# Side-chain swaps in a nanobody modelled against ribonuclease P protein component 4

The starting design was a nanobody (VHH) that met its target, ribonuclease P protein component 4 from Methanolacinia, with all three complementarity-determining regions (CDRs) and part of its framework. Residues are numbered sequentially along each chain, not by an antibody scheme.

Target: MAPRRNKNTERKIAEERIERLFEAAHTVYEKDPSLSGRYVILAIKIAMKYRVKIPDRYRHSYCRKCFSFFSPGNNTRTRINSGKVTLTCTNCGYIRRYPIKERR

Starting design: QVQLQESGGGLVQAGGSLRLSCAASGNSFSLFNMGWYRQAPGKEREFVAAINSMGKTGYADSVKGRFTISRDNAKNTVYLQMNSLKPEDTAVYYCASFFFDYWGQGTQVTVSS

Modelled complex:
Amino acid sequence: MAPRRNKNTERKIAEERIERLFEAAHTVYEKDPSLSGRYVILAIKIAMKYRVKIPDRYRHSYCRKCFSFFSPGNNTRTRINSGKVTLTCTNCGYIRRYPIKERR
Amino acid sequence: QVQLQESGGGLVQAGGSLRLSCAASGNSFSLFNMGWYRQAPGKEREFVAAINSMGKTGYADSVKGRFTISRDNAKNTVYLQMNSLKPEDTAVYYCASFFFDYWGQGTQVTVSS
Repeated sequence: MAPRRNKNTERKIAEERIERLFEAAHTVYEKDPSLSGRYVILAIKIAMKYRVKIPDRYRHSYCRKCFSFFSPGNNTRTRINSGKVTLTCTNCGYIRRYPIKERR
Repeated sequence: QVQLQESGGGLVQAGGSLRLSCAASGNSFSLFNMGWYRQAPGKEREFVAAINSMGKTGYADSVKGRFTISRDNAKNTVYLQMNSLKPEDTAVYYCASFFFDYWGQGTQVTVSS
């Protein structure tokens, strides 16, 4: 028996499902934001079940409160004051602040 | 870690065009949301344009119809094509990732009347 090959196959399938779900979330966002959020939630559940990581590009692509897929400039508002970036999700009002890391 | 380097700035007359480039080093650039921001002397940095990993774009009202953001994932580069430039577009232009952990050093754009 080769149970490790089965688990590696399951993880690859899970990774492909996660990719497709994030693409579907983006595709349906304008027509059905609630469905878009459900796709994001499902991708997160799949990642937890199969112990695969959500790539960084996706971890920062959705609102942590309402799970709306971000379309910057359209459903986010960005203000930059005093070395901080304030990002607002316009769908649910969730606010996150990021310091600007000065290296100059 | 990602490093961003802007280029393509310069002096141009009003009505002219410039194309800014933001070259990224590091893996997975094609997968990040990227944006352009600008800062005029004595003002806070402001949003100009952004493009997500799927190619959806957004613009500040002041630049819509004149500026176009694009990306070339094979070259890990984001572009800002700036047409019909006005003196009020004069600023240092910065490239940044969406979660703002990575900023470039900036490139100066000066538009003379």

The binder's CDR3 phenylalanines, Phe98, Phe99 and Phe100, lay across the target's strands and adjoining loops. Asn33 of CDR1 and Ala50 of CDR2 rested on the target's loop residue Pro72, while Leu31 and Met54 reached its helices at Arg57 and His26. Framework residues Tyr37 and Arg45 covered the target's Ile80. All structures and binding changes described here were computed predictions, not measurements.

## Step 1. F99Y and D101E

Both swaps fell in CDR3, where Phe99 lay against the target's His60 and Tyr98, and Asp101 grazed its Lys101. The pair was predicted to be harmless, and the starting design remained the running best. Tyr99 kept the same partners and Glu101 found no lasting one, suggesting that these conservative changes altered little of importance.

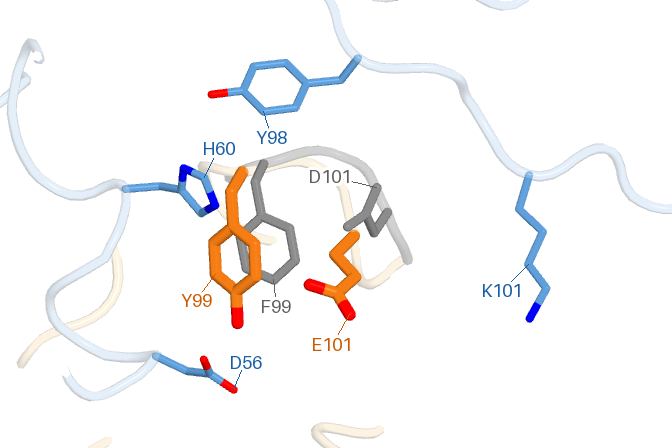
F99Y and D101E near target Asp56, His60, Tyr98 and Lys101, with old side chains gray, new ones orange and target residues blue. Dashes in these pictures mark polar contacts in a single prediction; the text goes by what most predictions agree on, which may be fewer bonds.

## Step 2. F32I

Phe32, in CDR1, had no persistent contact with the target. Its replacement came out ahead in the prediction and became the running best. Ile32 had no regular partner either, but the nanobody settled differently: Phe47, Asn52 and Met54 gained the target's Thr78, Pro72 and Phe69, respectively, while contacts such as that of Arg45 with target Ile80 lapsed. The benefit was probably indirect, perhaps through the shape of CDR1.

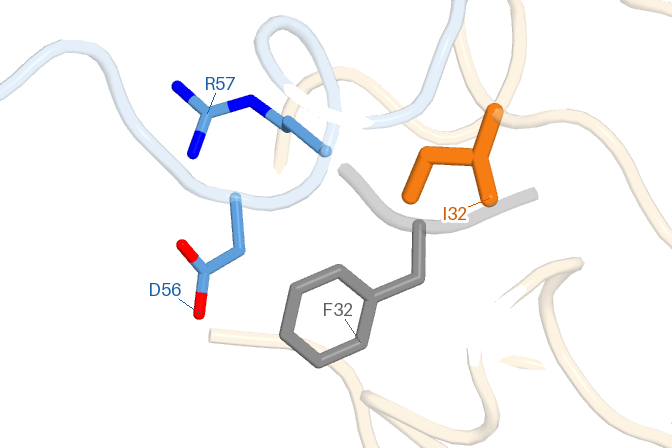
F32I, shown with target Asp56 and Arg57.

## Step 3. F100Y

This swap added a hydroxyl to CDR3's Phe100, which sat against the target's Val85 and Ile100. The modelled interface deteriorated. Tyr100 hydrogen-bonded to target Thr78, but framework residue Phe47 lost that threonine, and Trp103 lost the target's Lys101 and Glu102. The new bond apparently did not repay the disturbance around it.

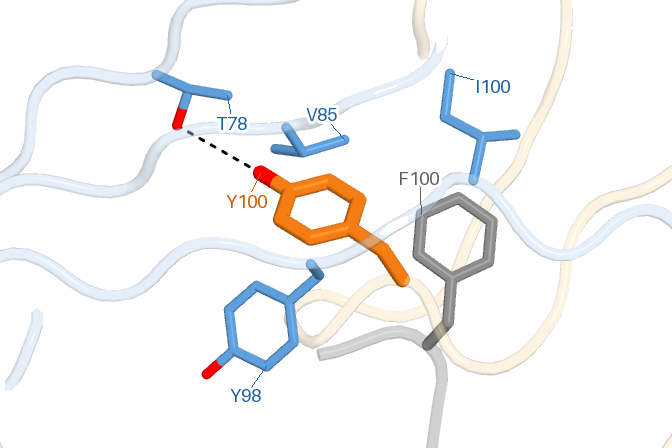
F100Y among target Thr78, Val85, Tyr98 and Ile100.

## Step 4. F98V and Y102E

In CDR3, Phe98 touched the target's Phe70, Pro72 and Leu87, and its backbone hydrogen-bonded to target Tyr98; Tyr102 had no stable partner. Together the swaps were expected to reduce affinity. Val98 only brushed target Tyr98, Glu102 only skirted target Lys101 and Arg103, and nearby binder residues lost contacts too. Giving up packing and a backbone bond with little in return may have been the cost, though neither swap was tested alone.

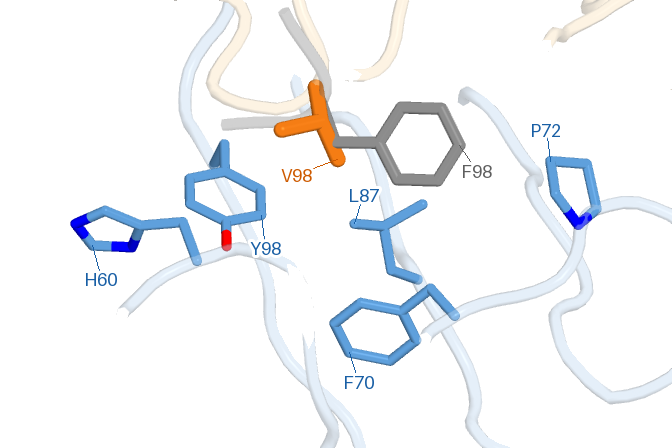
F98V with target His60, Phe70, Pro72, Leu87 and Tyr98.

## Step 5. L31D and F100W

Leu31 of CDR1 lightly touched the target's Arg57, and Phe100 still lay on its Val85 and Ile100. This variant came out behind in the prediction. Asp31 formed a salt bridge with Arg57 and Trp100 spread over the target's strands, but the binder moved and Asn52 lost its hold on target Phe70 and Pro72. Attractive local contacts may have come at the expense of the overall fit.

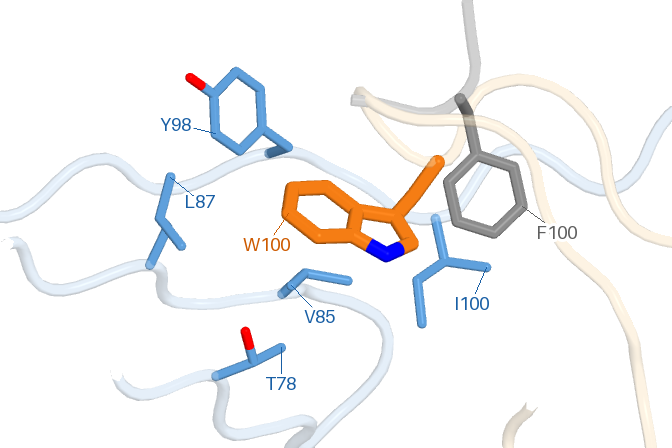
F100W beside target Thr78, Val85, Leu87, Tyr98 and Ile100.

## Step 6. S53D and F100P

Ser53 of CDR2 hydrogen-bonded to the target's helical His26, while Phe100 had the same partners as before. The combination was predicted to be helpful and became the running best. Asp53 kept the histidine bond, and Pro100 met target Thr78 and Val85, with a backbone hydrogen bond to target Tyr98. As the nanobody repositioned, Asn33 replaced Asn52 in engaging the target's Phe70 backbone and Pro72. Proline may have fixed CDR3 in a shape suited to the strand, but the credit could not be divided between the swaps.

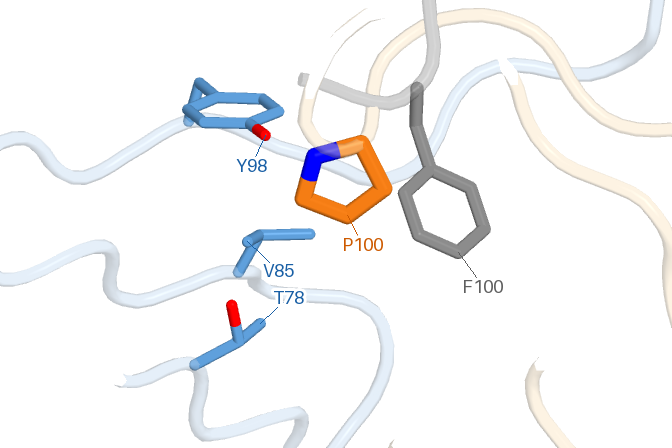
F100P with target Thr78, Val85 and Tyr98, the old binder laid onto the new pose.

## Step 7. A50Y and F99Y

Ala50 of CDR2 rested on the target's Pro72; Phe99 now touched target Leu87 and bonded through its backbone to target Tyr98. With tyrosines at both positions, the modelled interface deteriorated sharply. The binder could not be placed reliably, so no new contacts could be read. Since F99Y had been tolerated in step 1, albeit in another setting, position 50 was the likelier cause.

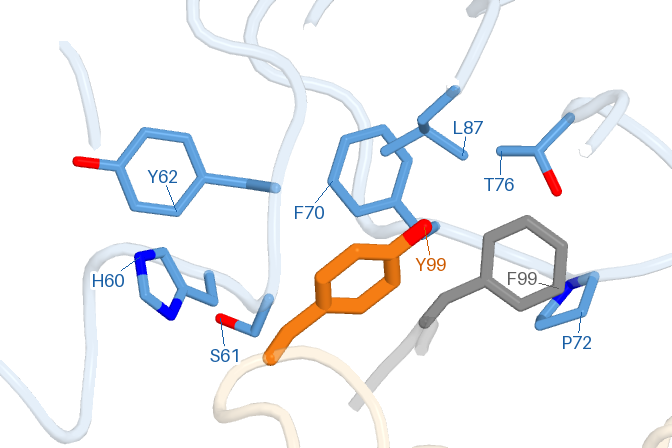
F99Y laid onto the earlier design's pose, near target His60, Phe70, Pro72 and Leu87.

## Step 8. A50Y

Here the alanine against target Pro72 was the only residue replaced. The variant fell far behind in the prediction, again without a dependable placement. A50Y was thus sufficient for the loss, most plausibly because a methyl group fitted against this loop where an aromatic ring had no room.

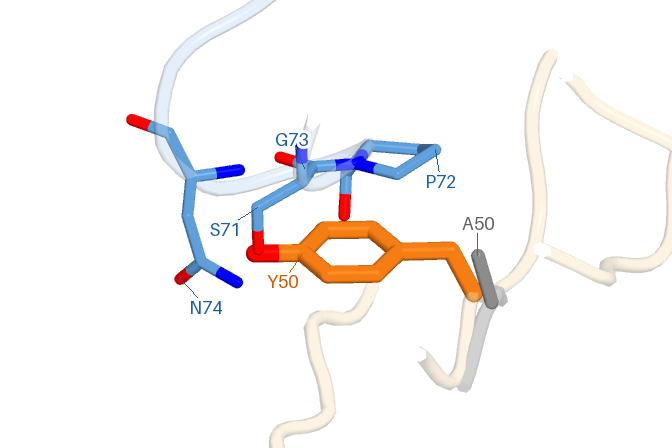
A50Y laid onto the earlier design's pose, beside target Ser71, Pro72, Gly73 and Asn74.

## Step 9. N52D

Asn52 of CDR2 made only glancing contact with the target's Tyr29. Exchanging its amide for a carboxylate was expected to reduce affinity greatly, and no trustworthy arrangement emerged. A negative charge next to the binder's Asp53 and near the target's Glu30 may have been repelled, despite the almost unchanged size.

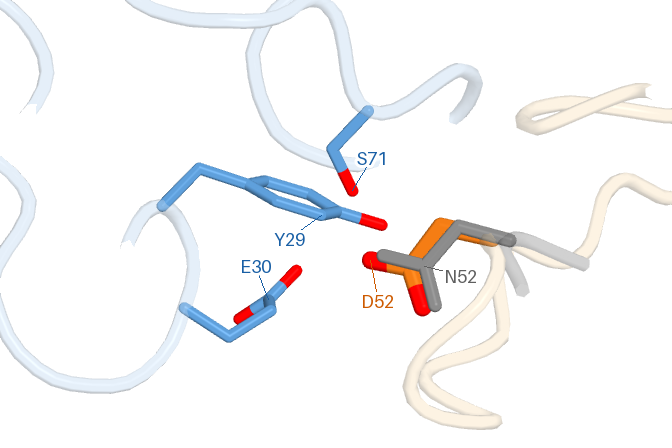
N52D laid onto the earlier design's pose, with target Tyr29, Glu30 and Ser71.

## Step 10. I32L

Ile32 of CDR1, by now just brushing the target's His26 and Ser61, was replaced by its isomer. The swap was predicted to be harmful. Leu32 had no consistent partner, and the neighbouring Asn33 lost the target's Phe70 backbone and Pro72, although Asn52 regained the former. With isoleucine ahead of both phenylalanine and leucine, its β-branched shape may have helped position CDR1.

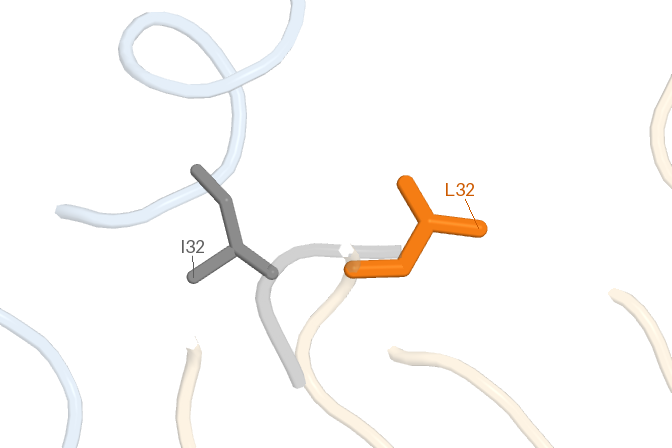
I32L, the old binder laid onto the new pose, with no target residue close enough to draw.

## Step 11. F29M

Phe29, also in CDR1, made a marginal contact with the target's Arg57. Methionine left the prediction essentially level, and the running best was retained. Met29 stayed clear of the target, while Ser30 picked up Arg57 and Tyr102 met target Arg103. The ring seemed to contribute little in this arrangement.

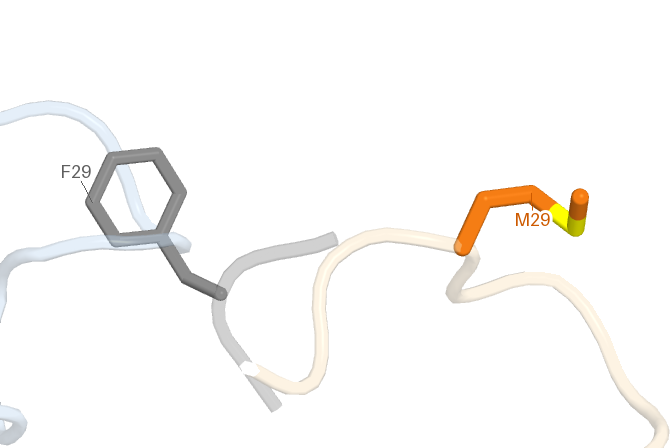
F29M, the old binder laid onto the new pose, with no target residue within drawing range.

## Step 12. P100V

Pro100 of CDR3 lay on the target's Thr78 and Val85 and made a backbone bond to its Tyr98. With valine, the design came out far behind in the prediction. The binder shifted, Val100 met target His60 instead, and Asn33 and Asp53 lost their hydrogen bonds to target Phe70 and His26. Because valine is similar in size, proline's constraint on the backbone probably mattered more than its smallness.

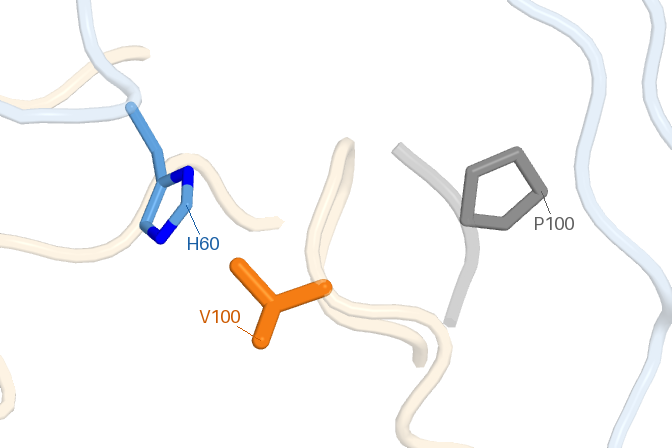
P100V with target His60, the old binder laid onto the new pose.

## Step 13. F29S and K56Y

Phe29 still grazed the target's Arg57, and Lys56 of CDR2 lay against its Glu30. A large drop in affinity was predicted for the pair, and the model could not settle on a convincing complex. Removing a positive charge beside Glu30, or a hydrophobic residue that might support CDR1, could each have been responsible.

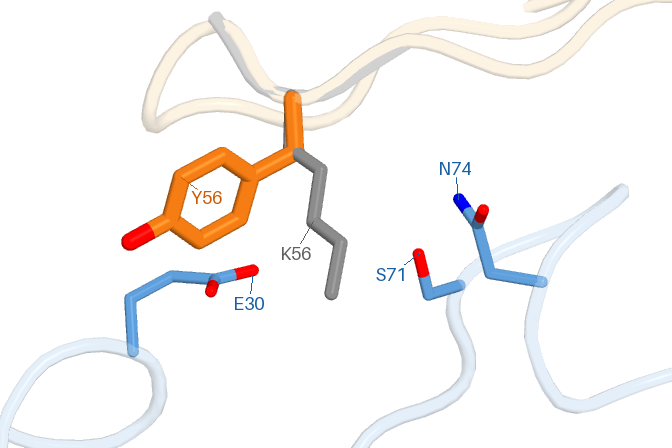
K56Y laid onto the earlier design's pose, near target Glu30, Ser71 and Asn74.

## Step 14. N33Y and G58K

Asn33 of CDR1 hydrogen-bonded to the target's Phe70 backbone and touched Pro72, while Gly58 of CDR2 skimmed target Pro72, Gly73 and Asn74. These swaps were predicted to be very harmful, leaving the binder's position uncertain. Both added bulk against the same loop and one removed a bonding amide, so crowding was plausible, though neither could be singled out.

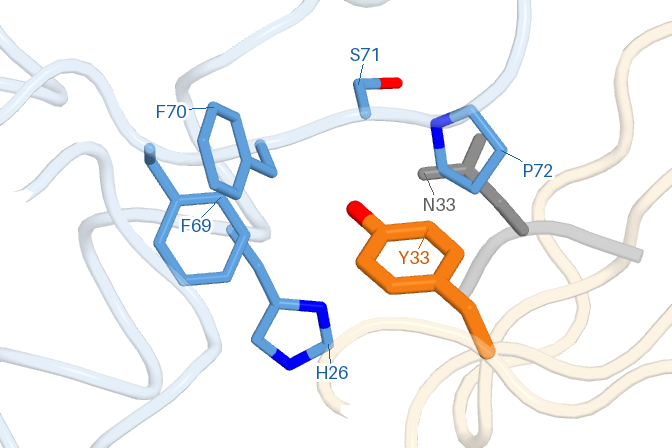
N33Y with target His26, Phe69, Phe70, Ser71 and Pro72.

## Step 15. D53Y

Asp53 of CDR2 was hydrogen-bonded to the target's His26. On its replacement, the modelled interface deteriorated markedly. Tyr53 kept that bond and also leaned on target His26 and Tyr58, but Asn33 lost the target's Phe70 backbone and Glu44 lost its Asn81. The ring may have pushed the binder out of register, something the short serine and aspartate could avoid.

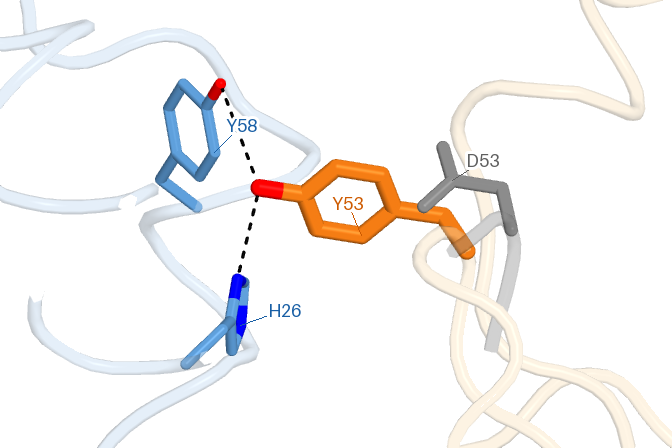
D53Y beside target His26 and Tyr58, the old binder laid onto the new pose.

## Step 16. F98G and F99D

In CDR3, Phe98 now only grazed the target's His60, whereas Phe99 touched its Leu87 and made a backbone bond to its Tyr98. Replacing both rings was expected to enhance affinity, and this variant became the running best. Gly98 lightly met target Pro72, Asp99 lay against target Phe70 and kept the backbone bond, and Asp101 gained a salt bridge with target Arg96. A slimmer, more acidic loop may have fitted better, although the swaps were not separated. Unlike in step 4, the ring removed from position 98 had been contributing little contact.

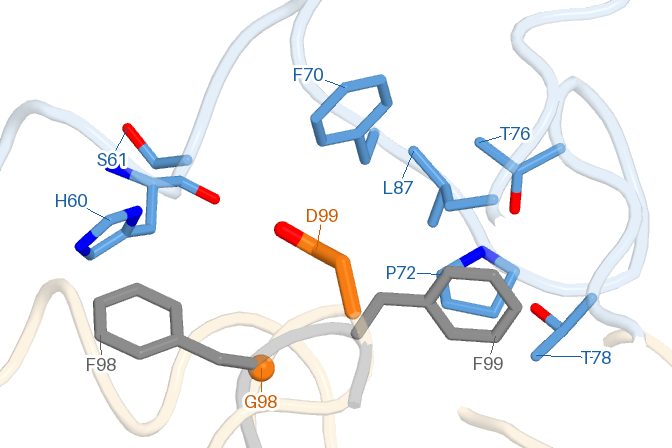
F98G and F99D near target His60, Phe70, Pro72, Thr78 and Leu87.

## The final design

The best design overall carried F32I, S53D, F100P, F98G and F99D. It came out far ahead of the start in the prediction, with a confidently modelled interface.

Final design: QVQLQESGGGLVQAGGSLRLSCAASGNSFSLINMGWYRQAPGKEREFVAAINDMGKTGYADSVKGRFTISRDNAKNTVYLQMNSLKPEDTAVYYCASGDPDYWGQGTQVTVSS

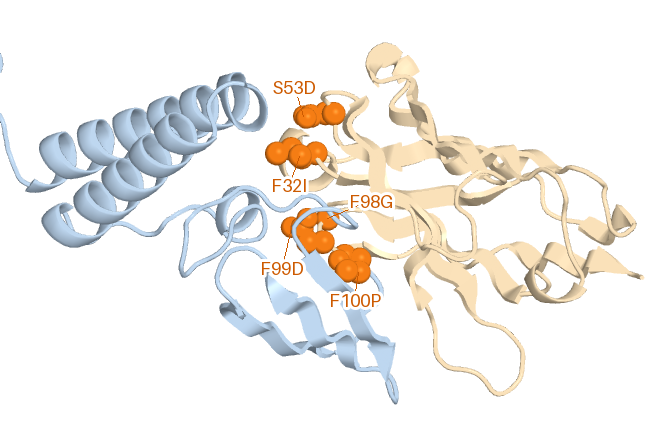
The whole final complex, with the target pale blue, the binder pale orange and side chains that differ from the start as orange spheres.

## What the predictions favor for this target

Along the target's strands, the predictions favored a compact CDR3: Gly98 and Asp99 as a pair, Pro100, and Asp101 opposite target Arg96. The backbones of binder positions 99 and 100 bonded to target Tyr98, while framework Tyr37, Arg45 and Trp103 covered target Ile80.

Around the target's Pro72 loop, the favored binder had a small Ala50, Phe47 for packing, and Asn33 bonding to the Phe70 backbone. At the target's helices, it offered β-branched Ile32, neutral Asn52 bonding to Glu30, and short, polar Asp53 bonding to His26 and Tyr29. The binder's Phe29, peripheral earlier, ended up against target Phe22, Glu23, His26, Tyr58 and Phe69, so its earlier tolerance of methionine may not carry over.

The predictions argued against tyrosine at binder positions 50 and 53, aspartate at 52, leucine at 32, and valine or tyrosine at 100. The pairs L31D/F100W, F98V/Y102E, F29S/K56Y and N33Y/G58K were also disfavored. A new local bond or a larger ring generally counted for less than preserving the fit across the strands, loop and helices together.